Reading a minibinder interface against a Flexivirga DUF427 protein

The target is a DUF427 domain-containing protein from Flexivirga.

Target sequence: MNTPDGRVTAPNGVISIEPIGRTVRATLGGETVVDTADGIRLLEKDHEPVYYFPLADIPAHFLRPSQTHTVCPRKGQADYFDLVVGDAVISDAVWTYPEHYDDALDLAGYGSIYWDRMDAWYEDGRQITAPSHA

Starting binder, 80 residues: GITTYILESADGDTVTVDVDKDEKTIEVKYYEPKESESYSKPFEDVEDEPTVEIDEDNLTVTLEFNGKVYIIDLKGYKPH

A model of the two together, with the target as the first chain:
Amino acid sequence: MNTPDGRVTAPNGVISIEPIGRTVRATLGGETVVDTADGIRLLEKDHEPVYYFPLADIPAHFLRPSQTHTVCPRKGQADYFDLVVGDAVISDAVWTYPEHYDDALDLAGYGSIYWDRMDAWYEDGRQITAPSHA
Amino acid sequence: GITTYILESADGDTVTVDVDKDEKTIEVKYYEPKESESYSKPFEDVEDEPTVEIDEDNLTVTLEFNGKVYIIDLKGYKPH
Repeated sequence: MNTPDGRVTAPNGVISIEPIGRTVRATLGGETVVDTADGIRLLEKDHEPVYYFPLADIPAHFLRPSQTHTVCPRKGQADYFDLVVGDAVISDAVWTYPEHYDDALDLAGYGSIYWDRMDAWYEDGRQITAPSHA
Repeated sequence: GITTYILESADGDTVTVDVDKDEKTIEVKYYEPKESESYSKPFEDVEDEPTVEIDEDNLTVTLEFNGKVYIIDLKGYKPH
């Protein structure tokens, strides 16, 4: 999937994505886990916003595949990775949706990171504490 | 035959897990009556003896087979 130019709503009507429009950076143990201008904000009915990033913008050597999966009735099956940065090991810290239901959005190539497991998050170089609502 | 496991929330949302040991398949089905919506996720090539655990307090079903763990959450997971 390419980063959208604006908000795109799934056929199911309850999931939307839009560009964050700013550079997002996350750190753990003195390392940059993600630093990208191509992040998207996922909006889902009855959920807080969640930031997703191109998986290619997370250094692959930090990612270790997990045998954990979840199945969401609206987004489908999520596959998980552990995040391994130096001595830090965070189980199931990164998830992806490689496939999608016909009435959902295609999130392949994007992943998200468990927010509270990072040391810090920055948006355009300014520290933030939560994903923005837009 | 088919072994069927069912989890239902207070709102009437359901997850049904059908394990067919003869065909080596599992099918997970969701039904959201208030939205009149249903969803299905099939799994094929189930080679080992699957386990299905229902947690009525947390509204989850946990499937384990082929060295993988699948968690189905009726509460609507945050975030994922």

The site centers on the target strand from T68 to C72, with Q77 and the loop residues H47, P73, R74 and Y101 nearby. The binder's seventh strand pairs with it through backbone hydrogen bonds. All structures and binding effects here are computed, not measured. Each variant is built on and compared with the best design so far, called the template. Swapped residues always belong to the binder.

Problem. Binder F43, on the fourth strand, grazes target V71 and Q77. Does F43Y make the binder stickier?

Solution. No, it is predicted to be less sticky. The variant has no reliable pose, so contacts cannot explain the cost of the added hydroxyl.

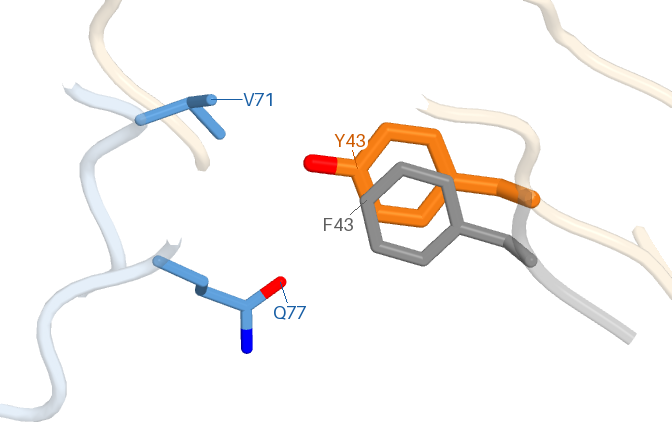
F43Y near target V71 and Q77, with the old side chain gray, the new one orange and target residues blue. Only one of the repeated predictions is pictured each time, with dashes for its possible hydrogen bonds; some don't hold up in repeat predictions, and the text doesn't count them.

Problem. Binder I72, on the seventh strand, rests against target V71. Does I72V push affinity up or down?

Solution. Down, in the prediction, with no trustworthy pose. Valine is one carbon shorter and may cover V71 less well.

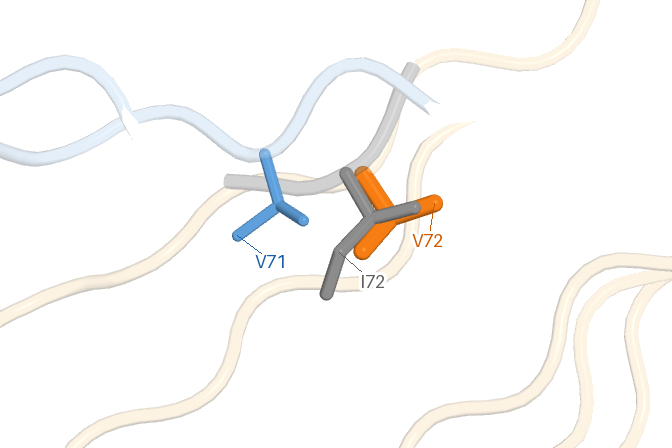
I72V, overlaid on the template's pose, beside target V71.

Problem. Binder S40, on the fourth strand, brushes target Y101, F43 grazes target V71 and Q77, and loop residue Y77 makes no lasting contact. Should S40D, F43Y and Y77V together bind worse than the template?

Solution. No, they should bind better, and this variant becomes the template. Y43 hydrogen-bonds to target Q77, while D40 and V77 have no steady partners. Binder E37 leaves the like-charged target D103 and bonds to N12, and binder Y39 gains target V71 as Y30 loses it. F43Y alone fared worse, so any benefit seems to depend on its companions, and no single swap earns the credit.

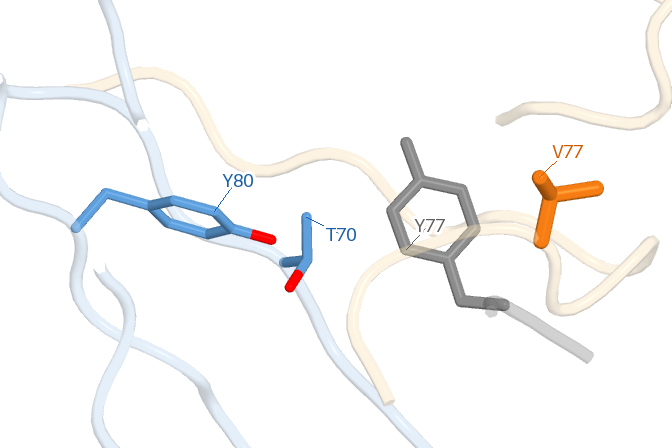
Y77V with target T70 and Y80.

Problem. Binder K78, in the terminal loop, just reaches target Y80. Could K78L give a tighter hold?

Solution. Yes, the modelled hold is tighter, and the template takes this swap. L78 settles against target T70. A compact nonpolar side chain probably suits threonine's methyl group better than a flexible, charged lysine.

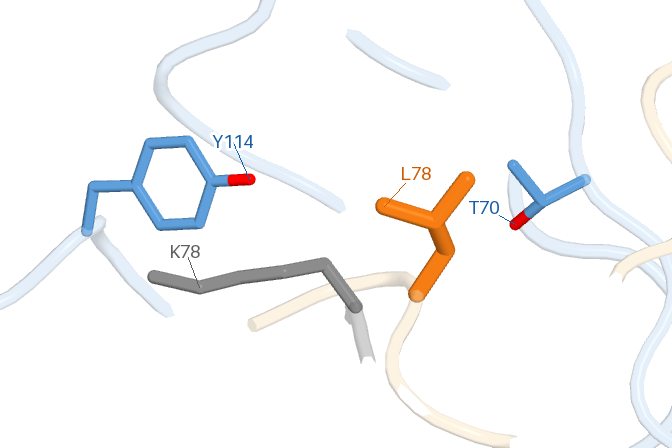
K78L with target T70 and Y114.

Problem. Binder I71, on the seventh strand, makes backbone hydrogen bonds with target H69 and V71. What is the expected outcome of I71N?

Solution. Probably much diminished binding, with no dependable pose. Asparagine keeps the same backbone groups, but it is polar and favors strands less, which may unsettle the pairing.

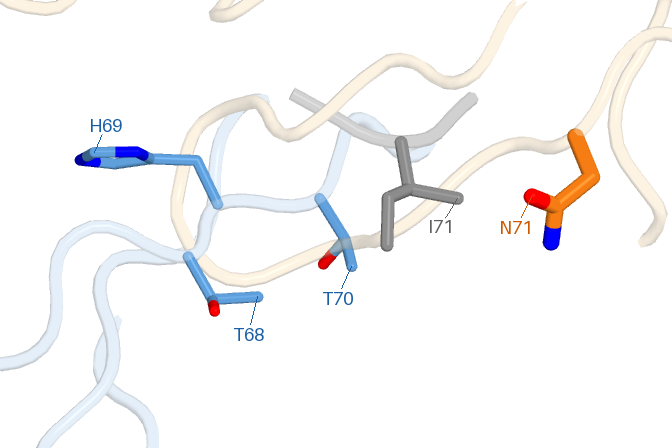
I71N, overlaid on the template's pose, near target T68, H69 and T70.

Problem. Binder E32, on the third strand, forms a salt bridge with target R74. Does E32W make the binder stickier?

Solution. No, less sticky by prediction. W32 lies against target P73, binder I71 gains contact with target T70, and binder D73 pairs with target V71. However, the salt bridge goes, as do the binder's Y43 bond to Q77, K68 contact with H69 and G76 bond to H47. The gains apparently fail to repay these losses.

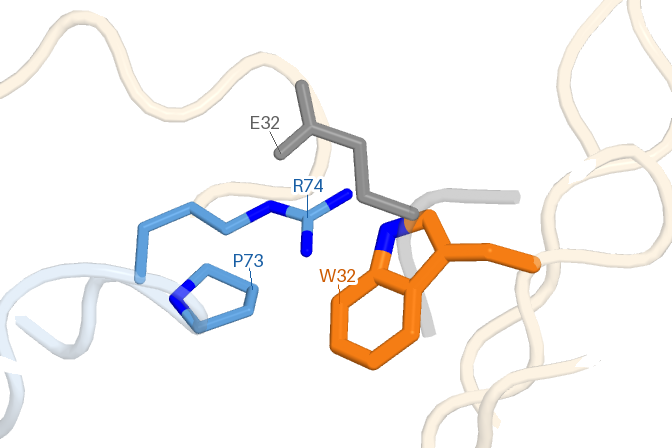
E32W with target P73 and R74.

Problem. Binder E37, on the fourth strand, hydrogen-bonds to target N12. Which way does E37S move affinity?

Solution. Sharply down, as computed, and the pose becomes uncertain. Serine may be too short to reach N12, though one bond hardly explains so large a fall.

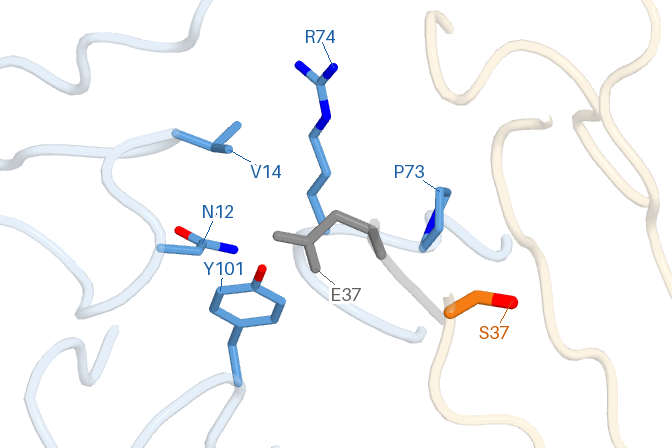
E37S, overlaid on the template's pose, near target N12, R74 and Y101.

Problem. Binder I71 pairs with target H69 and V71 through its backbone. Should I71W bind worse than the template?

Solution. Yes, it should bind far worse, and no credible pose emerges. Tryptophan is hydrophobic too, but its bulk may crowd the paired strands.

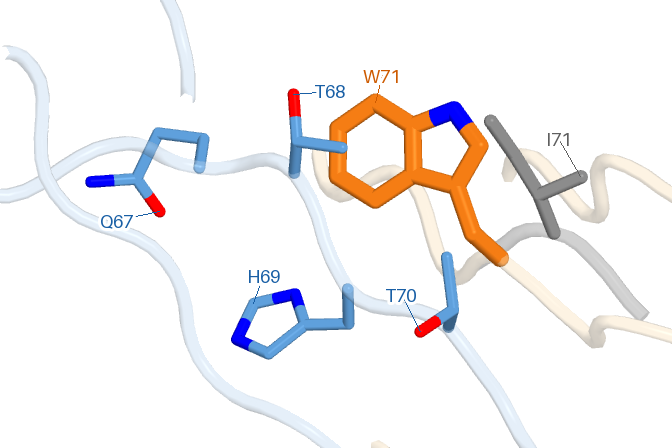
I71W, overlaid on the template's pose, near target Q67, T68, H69 and T70.

Problem. Binder H80, the last residue, leans on target Y114. Could H80W tighten the hold?

Solution. No, the predicted hold is far looser, without a reliable pose. The larger, less polar ring may not fit, but no contacts confirm this.

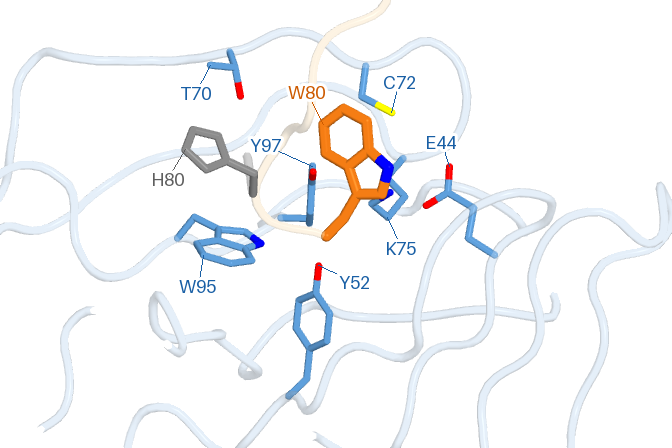
H80W, overlaid on the template's pose, near target Y52, K75 and W95.

Problem. Binder I71 still shares backbone bonds with target H69 and V71. What is the expected outcome of I71T?

Solution. Probably much weaker binding, with the pose unresolved. Threonine is branched like isoleucine and suits strands, so that alone seems insufficient. Together with asparagine and tryptophan, it suggests a need for a nonpolar side chain of moderate size.

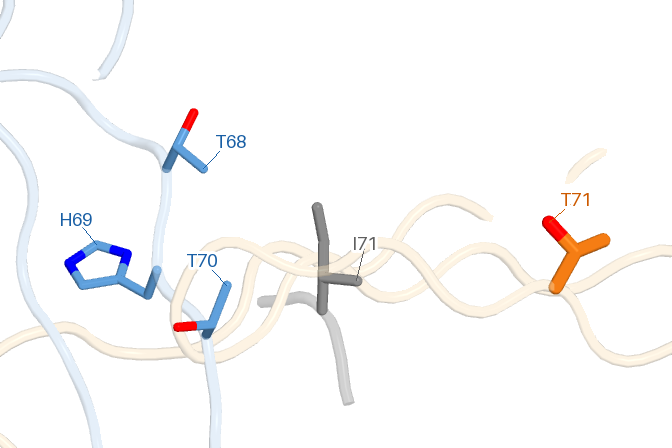
I71T, overlaid on the template's pose, near target T68, H69 and T70.

Problem. Binder Y30, on the third strand, sits against target P73. Does Y30F make the binder stickier?

Solution. Yes, it is predicted to be much stickier and becomes the template. F30 covers both V71 and P73. Binder Y39, K41 and I71 also gain packing on target Y101, Q77 and T70, respectively. Without a hydroxyl to accommodate, the ring likely seats better on this nonpolar patch.

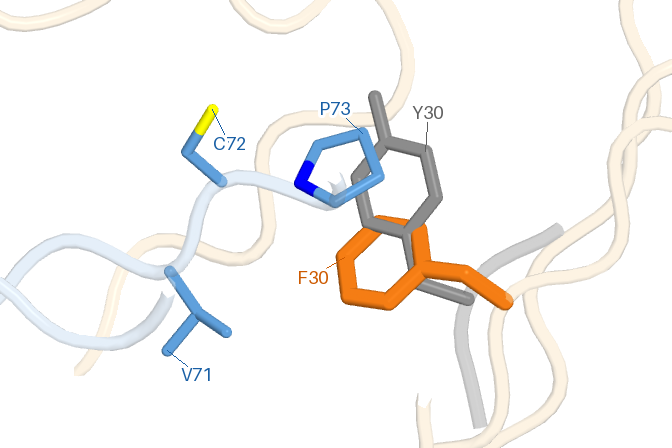
Y30F with target V71, C72 and P73.

Problem. Binder L78 rests on target T70. Does L78Y send affinity up or down?

Solution. Far down, according to the prediction, with no convincing pose. Tyrosine may be too large for the space leucine occupies.

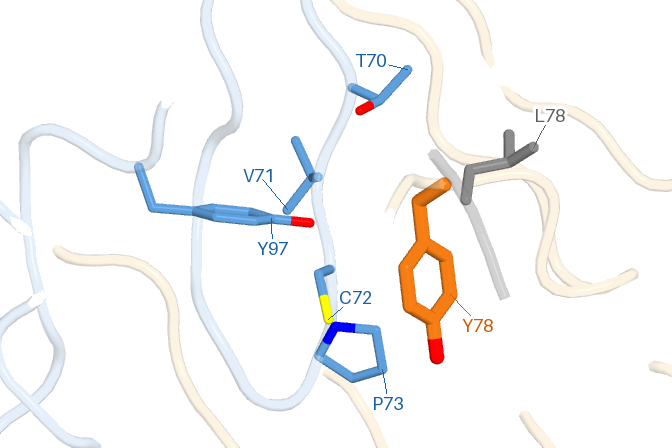
L78Y near target T70, C72, P73 and Y97.

Problem. Binder K34, in a loop, and D40 have no steady target partners, while L78 touches target T70. Should K34E, D40S and L78Y together bind worse than the template?

Solution. Yes, far worse is expected, and the pose is unreliable. L78Y alone could account for this, so the other swaps cannot be judged.

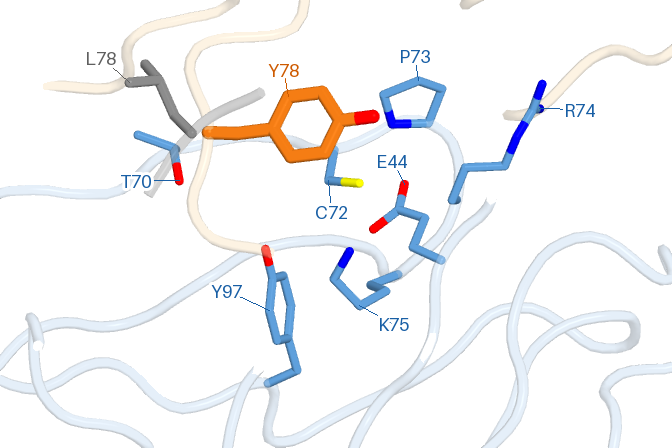
L78Y in the triple variant, near target E44, T70 and C72.

Problem. Binder F30 covers target V71 and P73. Could F30A give a tighter hold?

Solution. No, the computed hold is much looser, with no settled pose. Alanine presumably leaves bare the patch that the ring covered.

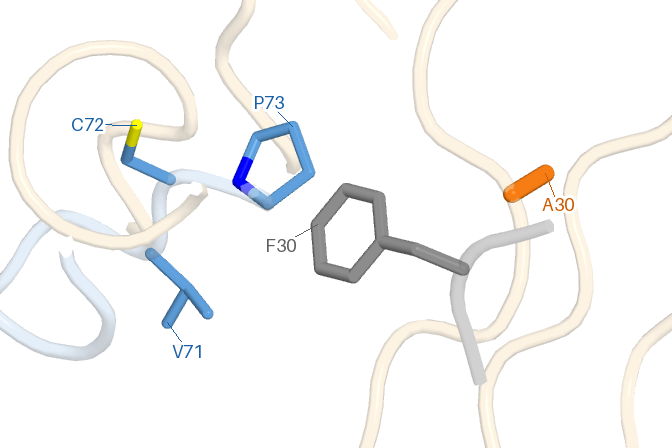
F30A, overlaid on the template's pose, near target V71, C72 and P73.

Problem. Binder D73, on the seventh strand, makes a backbone hydrogen bond with target V71. What is the expected outcome of D73P?

Solution. Probably greatly diminished binding, and no pose can be trusted. Proline lacks an amide hydrogen and restricts the backbone, so it likely interrupts the strand pairing.

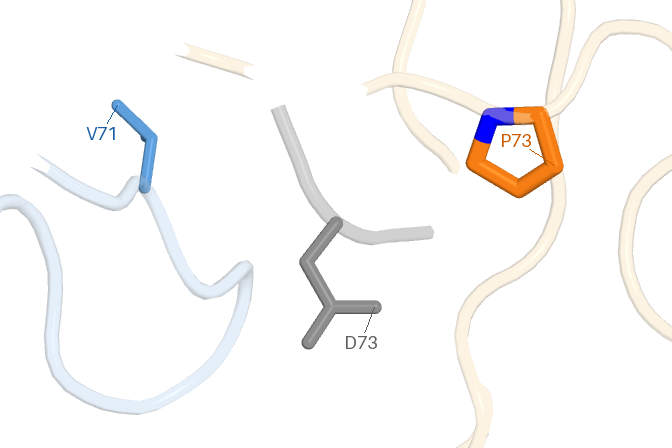
D73P, overlaid on the template's pose, beside target V71.

Problem. Binder K34 has no lasting contact, V77 skims target H47, and L78 rests on target T70. Do K34E, V77Y and L78Y together make the binder stickier?

Solution. No, far less sticky in the model. The pose shifts, and Y78 hydrogen-bonds to target E44 and presses on C72 and P73. Binder P79 bonds to target Y97, and H80 engages target E44 and H47, while E34 and Y77 find no steady partners. Binder I71 loses target T70, and D73 loses its backbone bond to V71. The rearranged tail seems to cost strand pairing, though the swaps' effects are not separated.

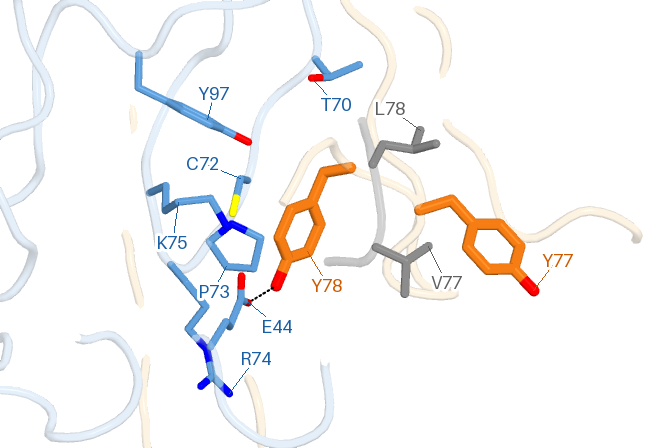
L78Y and V77Y near target E44, T70, C72 and P73.

The best design carries Y30F, S40D, F43Y, Y77V and K78L. It is predicted to bind far better than the start, with a confidently modelled interface.

Final sequence: GITTYILESADGDTVTVDVDKDEKTIEVKFYEPKESESYDKPYEDVEDEPTVEIDEDNLTVTLEFNGKVYIIDLKGVLPH

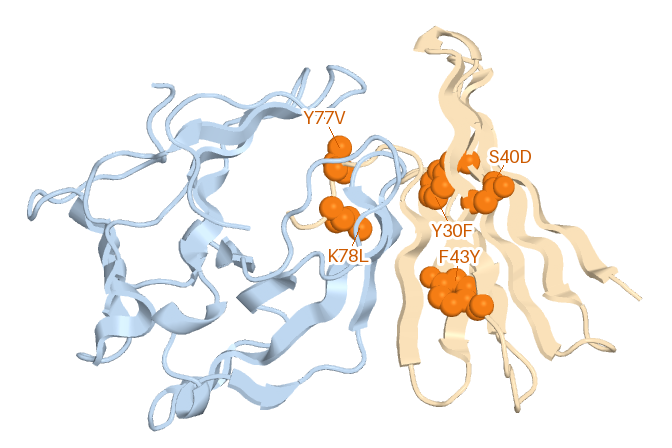
The final complex, with the target pale blue, the binder pale orange and side chains that differ from the start as orange spheres.

The predictions favor an unbroken binder strand whose positions 69, 71 and 73 pair with target Q67, H69 and V71, with isoleucine at 71 and 72. They favor phenylalanine at binder position 30 over target V71 and P73, and leucine at 78 against target T70. Around these, binder E32 bridges to target R74, Y39 lies on P73 and Y101, and Y43, introduced successfully only alongside other swaps, bonds to Q77. Keeping binder E37 and H80 is also favored, although the final contacts do not explain why, and E37 ends near the like-charged target D103. The predictions argue against proline in the pairing strand, polar or oversized residues at 71, smaller ones at 37 and 72, alanine at 30, tyrosine at 78, and tryptophan at 32 or 80.